# Design review: a nanobody against a bacterial peptidyl-prolyl cis-trans isomerase

The target is a bacterial peptidyl-prolyl cis-trans isomerase.

Target sequence: MTRAIMETDKGTINLELFEQDAPNTVANFVKLSKDGFYDGLNFHRVIPNFMIQGGCPNGTGTGGPGYKIDCEINPNKHEAGSLSMAHAGKNTGGSQFFICHEAQGHLDGIHTVFGKTEDMDVVNAIKKGDKIKSVTIEE

Starting nanobody, numbered sequentially along the chain: QLQLVESGGGLVQAGGSMRLSCAASRNIGYFDLGWHRQAPGKQRELVAKIAGDDTDYADSVKGRFTISRDNTKNTVYLQMNSLKVEDTAVYYCAAQQILSGKEYWGQGTQVTVSS

Predicted starting complex, target first:
Amino acid sequence: MTRAIMETDKGTINLELFEQDAPNTVANFVKLSKDGFYDGLNFHRVIPNFMIQGGCPNGTGTGGPGYKIDCEINPNKHEAGSLSMAHAGKNTGGSQFFICHEAQGHLDGIHTVFGKTEDMDVVNAIKKGDKIKSVTIEE
Amino acid sequence: QLQLVESGGGLVQAGGSMRLSCAASRNIGYFDLGWHRQAPGKQRELVAKIAGDDTDYADSVKGRFTISRDNTKNTVYLQMNSLKVEDTAVYYCAAQQILSGKEYWGQGTQVTVSS
């Protein structure tokens, strides 16, 4: 089972990655993590009772890794702690992701859910501008 | 479902000012918001957009129009200054739900600028 250990300004977010349900999305996230792509990036959008969003290289929400990946819609729903891929429309995801504060059923079938965390104390503590210090992959 | 209702339109002389309001039926914090307009015989065009703290304007209105919002009143505003006859249009409030991209539109308010 592939796991990601995300160290942030507010603590550690342990992520279980859903390789079977979203293999290309997980592979992309793992590659970017191992390359240090996420190191020092921030959570540029945080909306209370909704989600925290990060992974933009320029911190504005408009950036990505220079390529796009296809959506991998699967049966996993957006629940508290769900890790999902941000995009600007179908098949436009790149590096940006979000973690839900609570259930967001209106996103089901639209965004690829590719992991989850139970570290909700840390997720709930994150504010706009907080940084991702590192993302370590455990295979 | 989100309902959007525009108000504040009407007749104004060129060089004047007008403020449009758009009342939303639910918390606007979950939406990116904007104003569009459609002049007679023209296609609908984006006038102003507000996403979080970021604003964007059509070139034809930059420096004259200001979009703002009040999350406590669930209302978005368009302050229009130095109005020109070519600003005459039906103005529509629009909202796009964050992440899902679902769009909601008001029914529009007429702005007529007389010379």

Every effect reported here rests on a model's assessment of a predicted interface, so structures and outcomes alike are computed rather than measured.

## CDR3 and its neighbouring loops

Round 1 makes p.Gln97Lys in the nanobody's CDR3, and the variant ranks about level with the starting design. A neutral amide gives way to a longer, positively charged side chain. Neither version is placed reliably on the target, so there are no contacts to compare, and the starting design remains the incumbent.

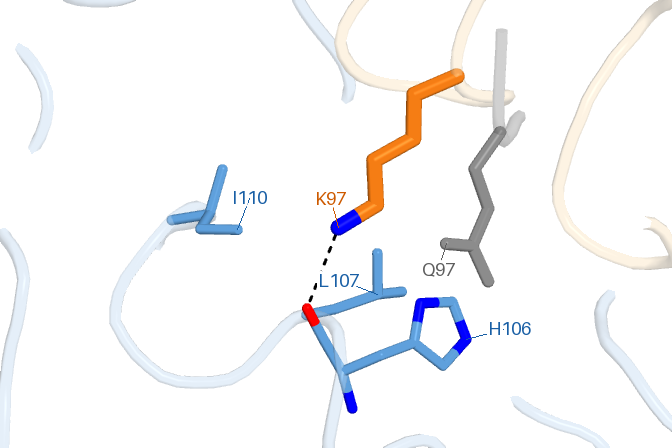
The p.Gln97Lys substitution, with the old side chain in gray, the new one in orange, and target His106, Leu107 and Ile110 in blue. Throughout, dashed lines are the polar contacts of just the one model drawn; the text goes by what most predictions agree on, which may be fewer bonds.

Round 2 pairs p.Ile98Tyr with p.Leu99Ile in CDR3 and is predicted to bind worse. The first substitution introduces a large aromatic ring, and the second moves a branch closer to the backbone. With the binding geometry uncertain before and after, the loss cannot be traced to either.

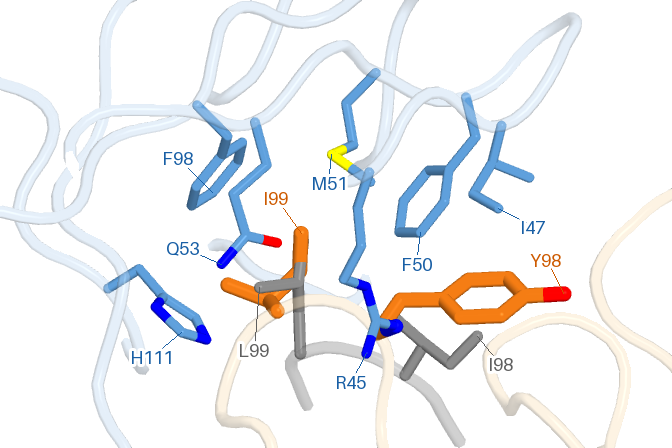
The p.Ile98Tyr and p.Leu99Ile substitutions, with target residues including Arg45, Ile47, Phe50 and Met51.

In round 3, p.Lys102Asp leaves the ranking essentially unchanged. It reverses a charge further along CDR3, but the new aspartate makes no lasting contact with the target, which may be why it matters little. The incumbent stays.

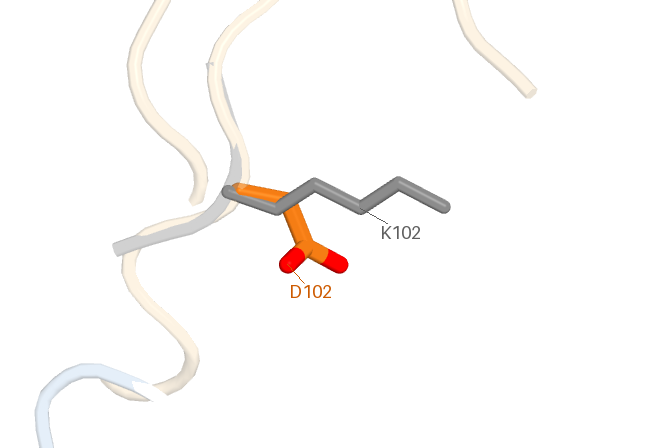
The p.Lys102Asp substitution, with the old binder overlaid on the new pose and no target residue near enough to draw.

Round 4 combines p.Gln97Asn and p.Ser100Ile, and the calculation disfavors the pair. One CDR3 amide becomes shorter, and a small hydroxyl side chain becomes a branched hydrocarbon. No dependable contacts are available to explain the result, and both are dropped.

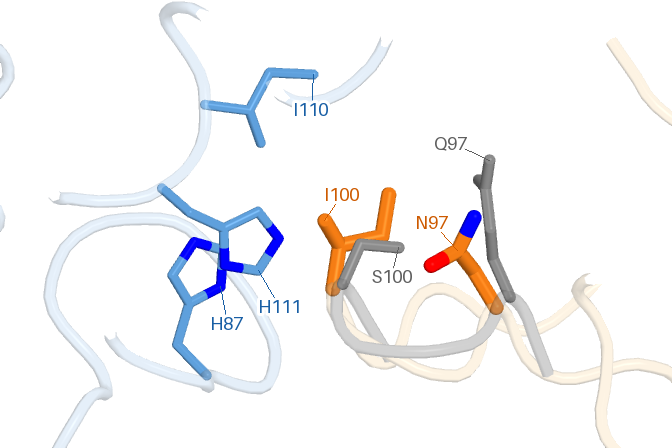
The p.Gln97Asn and p.Ser100Ile substitutions with target His87, Ile110 and His111, the old binder overlaid on the new pose.

Round 5 makes p.Gly29Met and p.Tyr30Trp in CDR1 together with p.Ile98Phe and p.Leu99Asp in CDR3, and it ranks worse. Three positions gain hydrophobic bulk, while the fourth trades a hydrocarbon for a negative charge. The model settles on no clear complex, so the contributions cannot be separated.

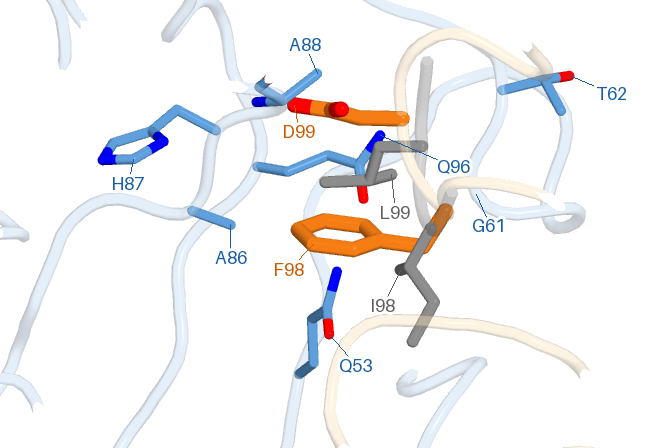
The p.Ile98Phe and p.Leu99Asp substitutions with target residues including Gln53, Ala86 and His87, the old binder overlaid on the new pose.

With p.Gln97Lys and p.Leu99Gly in round 6, the modelled interaction gets weaker. Because the lysine alone makes little difference in round 1, suspicion falls on the glycine, which removes a hydrophobic side chain and can loosen the loop. That is an inference from the rankings, since the nanobody's placement is still unreliable.

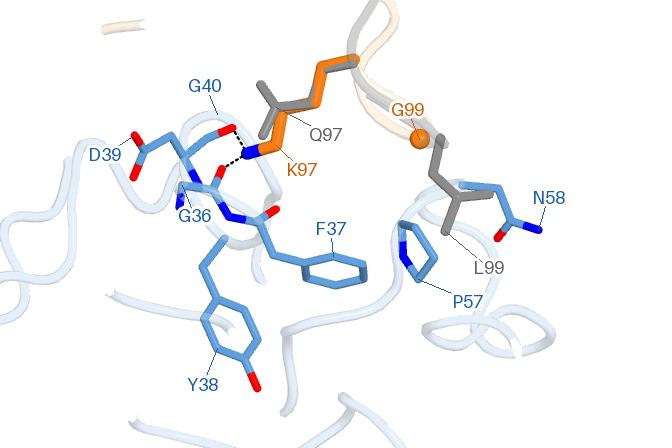
The p.Gln97Lys and p.Leu99Gly substitutions with target residues including Phe37, Tyr38 and Asp39, the old binder overlaid on the new pose.

Round 7, p.Gln97Tyr with p.Leu99Met, is computed to be unfavorable. Methionine keeps position 99 hydrophobic but is unbranched and more flexible than leucine, while tyrosine adds a ring at 97. The complex is too uncertain to show which change is costly.

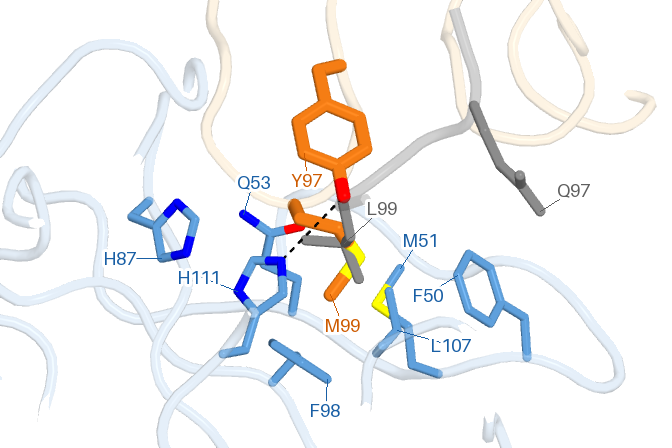
The p.Gln97Tyr and p.Leu99Met substitutions, with target residues including Phe50, Met51, Phe98 and Leu107.

Round 8 brings p.Asp54Ser in CDR2 together with p.Gln97Leu, p.Ile98Ala and p.Gly101Ser in CDR3, and the variant is predicted to bind worse. It loses a negative charge, shifts hydrophobic bulk from position 98 to 97 and gives up a flexible glycine. Again, no trustworthy geometry explains the outcome.

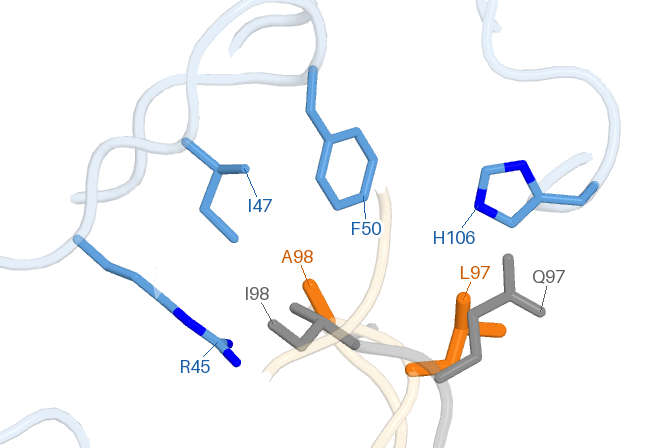
The p.Gln97Leu and p.Ile98Ala substitutions, with target Arg45, Ile47, Phe50 and His106.

In round 9, p.Asp53Leu in CDR2 and p.Leu99Phe in CDR3 together rank worse. Both add nonpolar surface, yet the nanobody still has no well-defined position on the target, so the cause stays open. The starting design is still the incumbent.

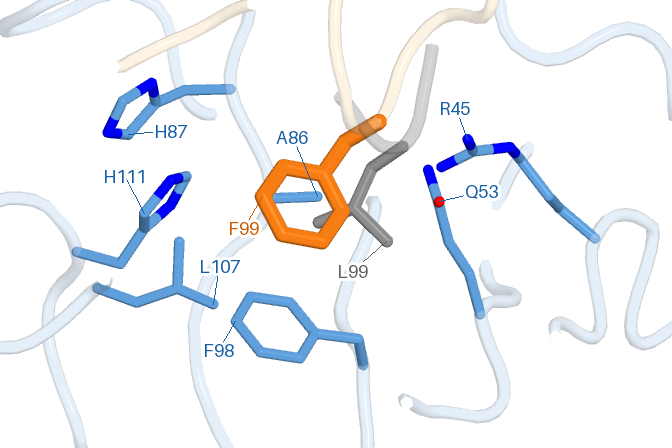
The p.Leu99Phe substitution with target residues including Gln53, His87 and Phe98, the old binder overlaid on the new pose.

Round 10 combines p.Ala51Glu and p.Asp53Glu in CDR2 with p.Gln97Lys and p.Lys102Asp in CDR3, and it ranks better. All four are carried forward in the new incumbent, which, unlike the starting design, has a pose clear enough to read. Binder Lys97 only grazes target His106 and Leu107, in a helix, and Ile110, in the following loop. Binder Glu51, Glu53 and Asp102 hold no steady contact, so direct interactions explain little of the gain. The two CDR3 substitutions are each neutral alone, which points to the CDR2 changes or to the combination. A more negative net charge might help orient the nanobody, but no variant isolates the cause.

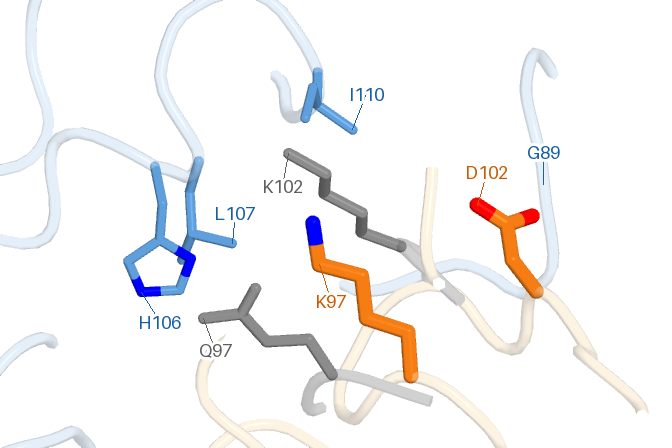
The p.Gln97Lys and p.Lys102Asp substitutions, with target Gly89, His106, Leu107 and Ile110.

## The target's strands, around Phe50 and Arg45

Round 11 makes p.Leu99Thr alone in CDR3, and the modelled interaction gets far weaker. In the incumbent, Leu99 nestles against target Phe50, Met51, Gln53 and Phe98, all on strands, while its backbone hydrogen-bonds to the backbone of target His87. With threonine, the model can no longer place the nanobody with confidence. Threonine is shorter, more polar and branched next to the backbone, so it probably cannot fill this largely hydrophobic pocket. The earlier losses involving isoleucine, aspartate, glycine, methionine and phenylalanine fit a preference for leucine's particular shape, though each comes with other substitutions. Leu99 is kept.

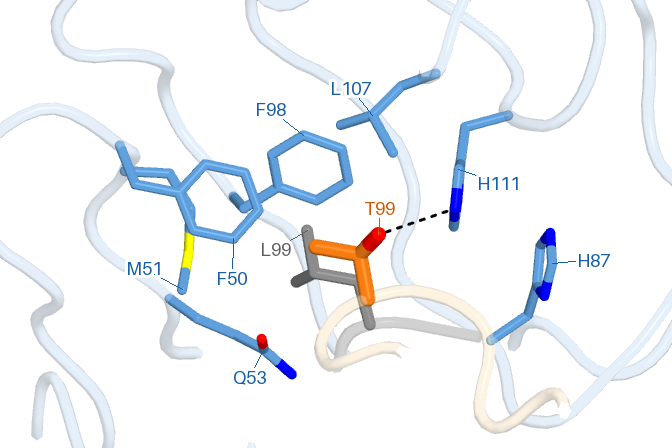
The p.Leu99Thr substitution, with target residues including Phe50, Met51, Gln53, His87 and Phe98.

Round 12 makes p.Gly52Glu in CDR2 and is favored by the calculation. The glycine has no persistent contact, whereas the glutamate forms a salt bridge with target Arg45 and rests against target Ile47. It plausibly suits this spot because its carboxylate meets the arginine's positive charge while its methylene groups offer a nonpolar surface to the isoleucine. CDR3 adjusts too: binder Ser100 gains packing against target His111 and loses a backbone-to-backbone hydrogen bond with target His87. Glu52 joins the incumbent.

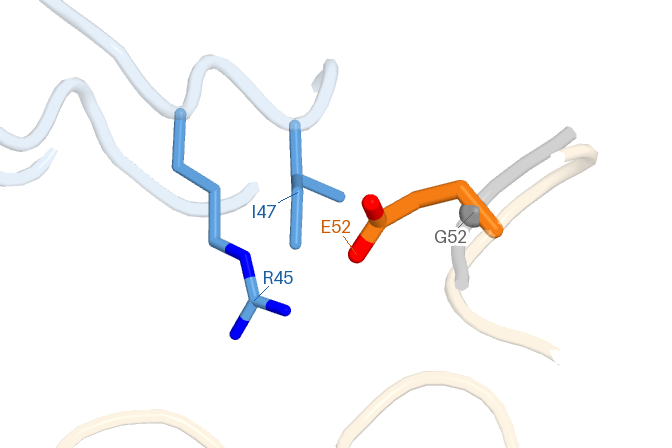
The p.Gly52Glu substitution, with target Arg45 and Ile47.

## The flanks and tip of CDR3

With p.Gln96Glu and p.Glu103Leu in round 13, the design is predicted to bind better. The pair moves a negative charge from one flank of CDR3 to the other and adds a hydrophobic side chain. Neither position engages the target steadily, before or after. The visible change is at binder Ser100, whose packing against target His111 becomes a hydrogen bond. The flanks may alter how the loop presents its tip, but the contacts do not establish this, and neither substitution can be credited alone. Both are carried forward.

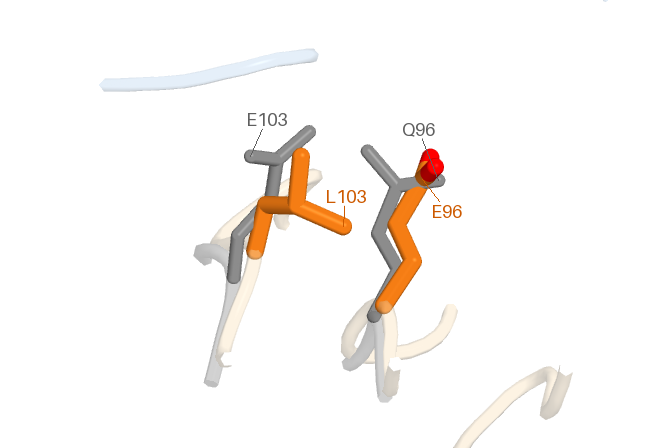
The p.Gln96Glu and p.Glu103Leu substitutions, with no target residue near enough to draw.

Round 14 places p.Ser100Tyr at the CDR3 tip and is computed to be strongly unfavorable. The serine is tied into the target's loops by hydrogen bonds: from its backbone to His87, between its backbone and that of Gly89, and to His111. Tyrosine keeps the Gly89 bond but loses those to the histidines, and instead lies against target His87 and Ile110. The added packing apparently cannot repay the lost polar interactions. A preference for a small polar residue would also fit round 4, where isoleucine occupies this position. Ser100 stays.

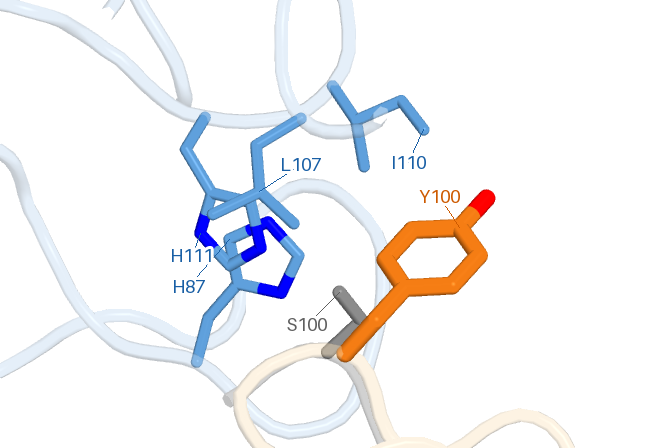
The p.Ser100Tyr substitution, with target His87, Leu107, Ile110 and His111.

## CDR1 and CDR2

Round 15 pairs p.Tyr30Leu in CDR1 with p.Glu51Tyr in CDR2 and ranks far worse. In the incumbent, Tyr30 leans on target Phe50 and His106, while Glu51 just brushes target Arg45. The variant has no reliable pose. Leucine may be a poor replacement for a flat ring against aromatic neighbours, and tyrosine at 51 adds bulk and removes a negative charge near the arginine. Either or both could be responsible, and neither is kept.

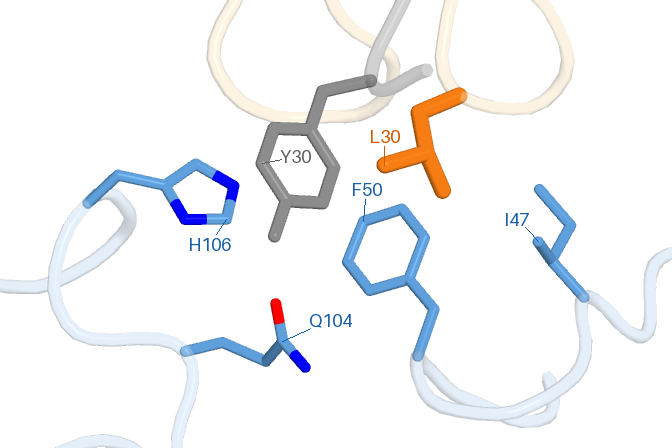
The p.Tyr30Leu substitution, with target Ile47, Phe50, Gln104 and His106.

## The whole interface

The best design overall is the incumbent from round 13. It carries p.Ala51Glu, p.Gly52Glu, p.Asp53Glu, p.Gln96Glu, p.Gln97Lys, p.Lys102Asp and p.Glu103Leu. It ranks far better than the starting design, although its interface is predicted with only moderate confidence.

Final sequence: QLQLVESGGGLVQAGGSMRLSCAASRNIGYFDLGWHRQAPGKQRELVAKIEEEDTDYADSVKGRFTISRDNTKNTVYLQMNSLKVEDTAVYYCAAEKILSGDLYWGQGTQVTVSS

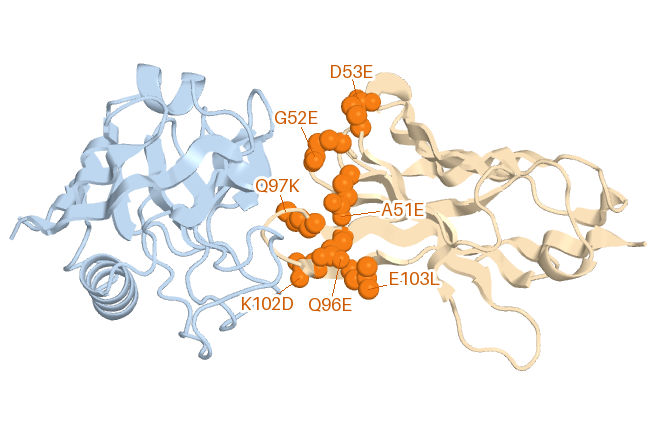
The whole final complex, with the target in pale blue, the binder in pale orange, and side chains that differ from the start as orange spheres.

The predictions favor a compact hydrophobic CDR3 tip set against the target's strands. Binder Leu99 sits against target Phe50, Met51, Gln53 and Phe98, and binder Ile98 covers target Arg45, Ile47 and Phe50. Next to them, the small polar Ser100 hydrogen-bonds to target His87, Gly89 and His111. Single substitutions support Leu99 and Ser100 directly. The case for Ile98, and for the aromatic Tyr30 against target Phe50 and His106, rests on contacts and combined changes.

Around this core, the calculation favors acidic side chains facing the target's basic ones. Binder Asp32 and Glu52 form salt bridges with target Arg45, and binder Asp54 forms one with target Lys128. Of these, only Glu52 is tested alone. Binder Lys97 adds a hydrogen bond to the backbone of target His106, and the CDR3 flanks appear to matter even without steady contacts.

The predictions argue most clearly against a short polar residue at binder position 99 and a bulky one at 100, and more tentatively against replacing Tyr30, Glu51 or Ile98. They favor keeping leucine in the pocket, serine beside it and an aromatic ring in CDR1, with an acidic CDR2 reaching toward target Arg45 and Lys128.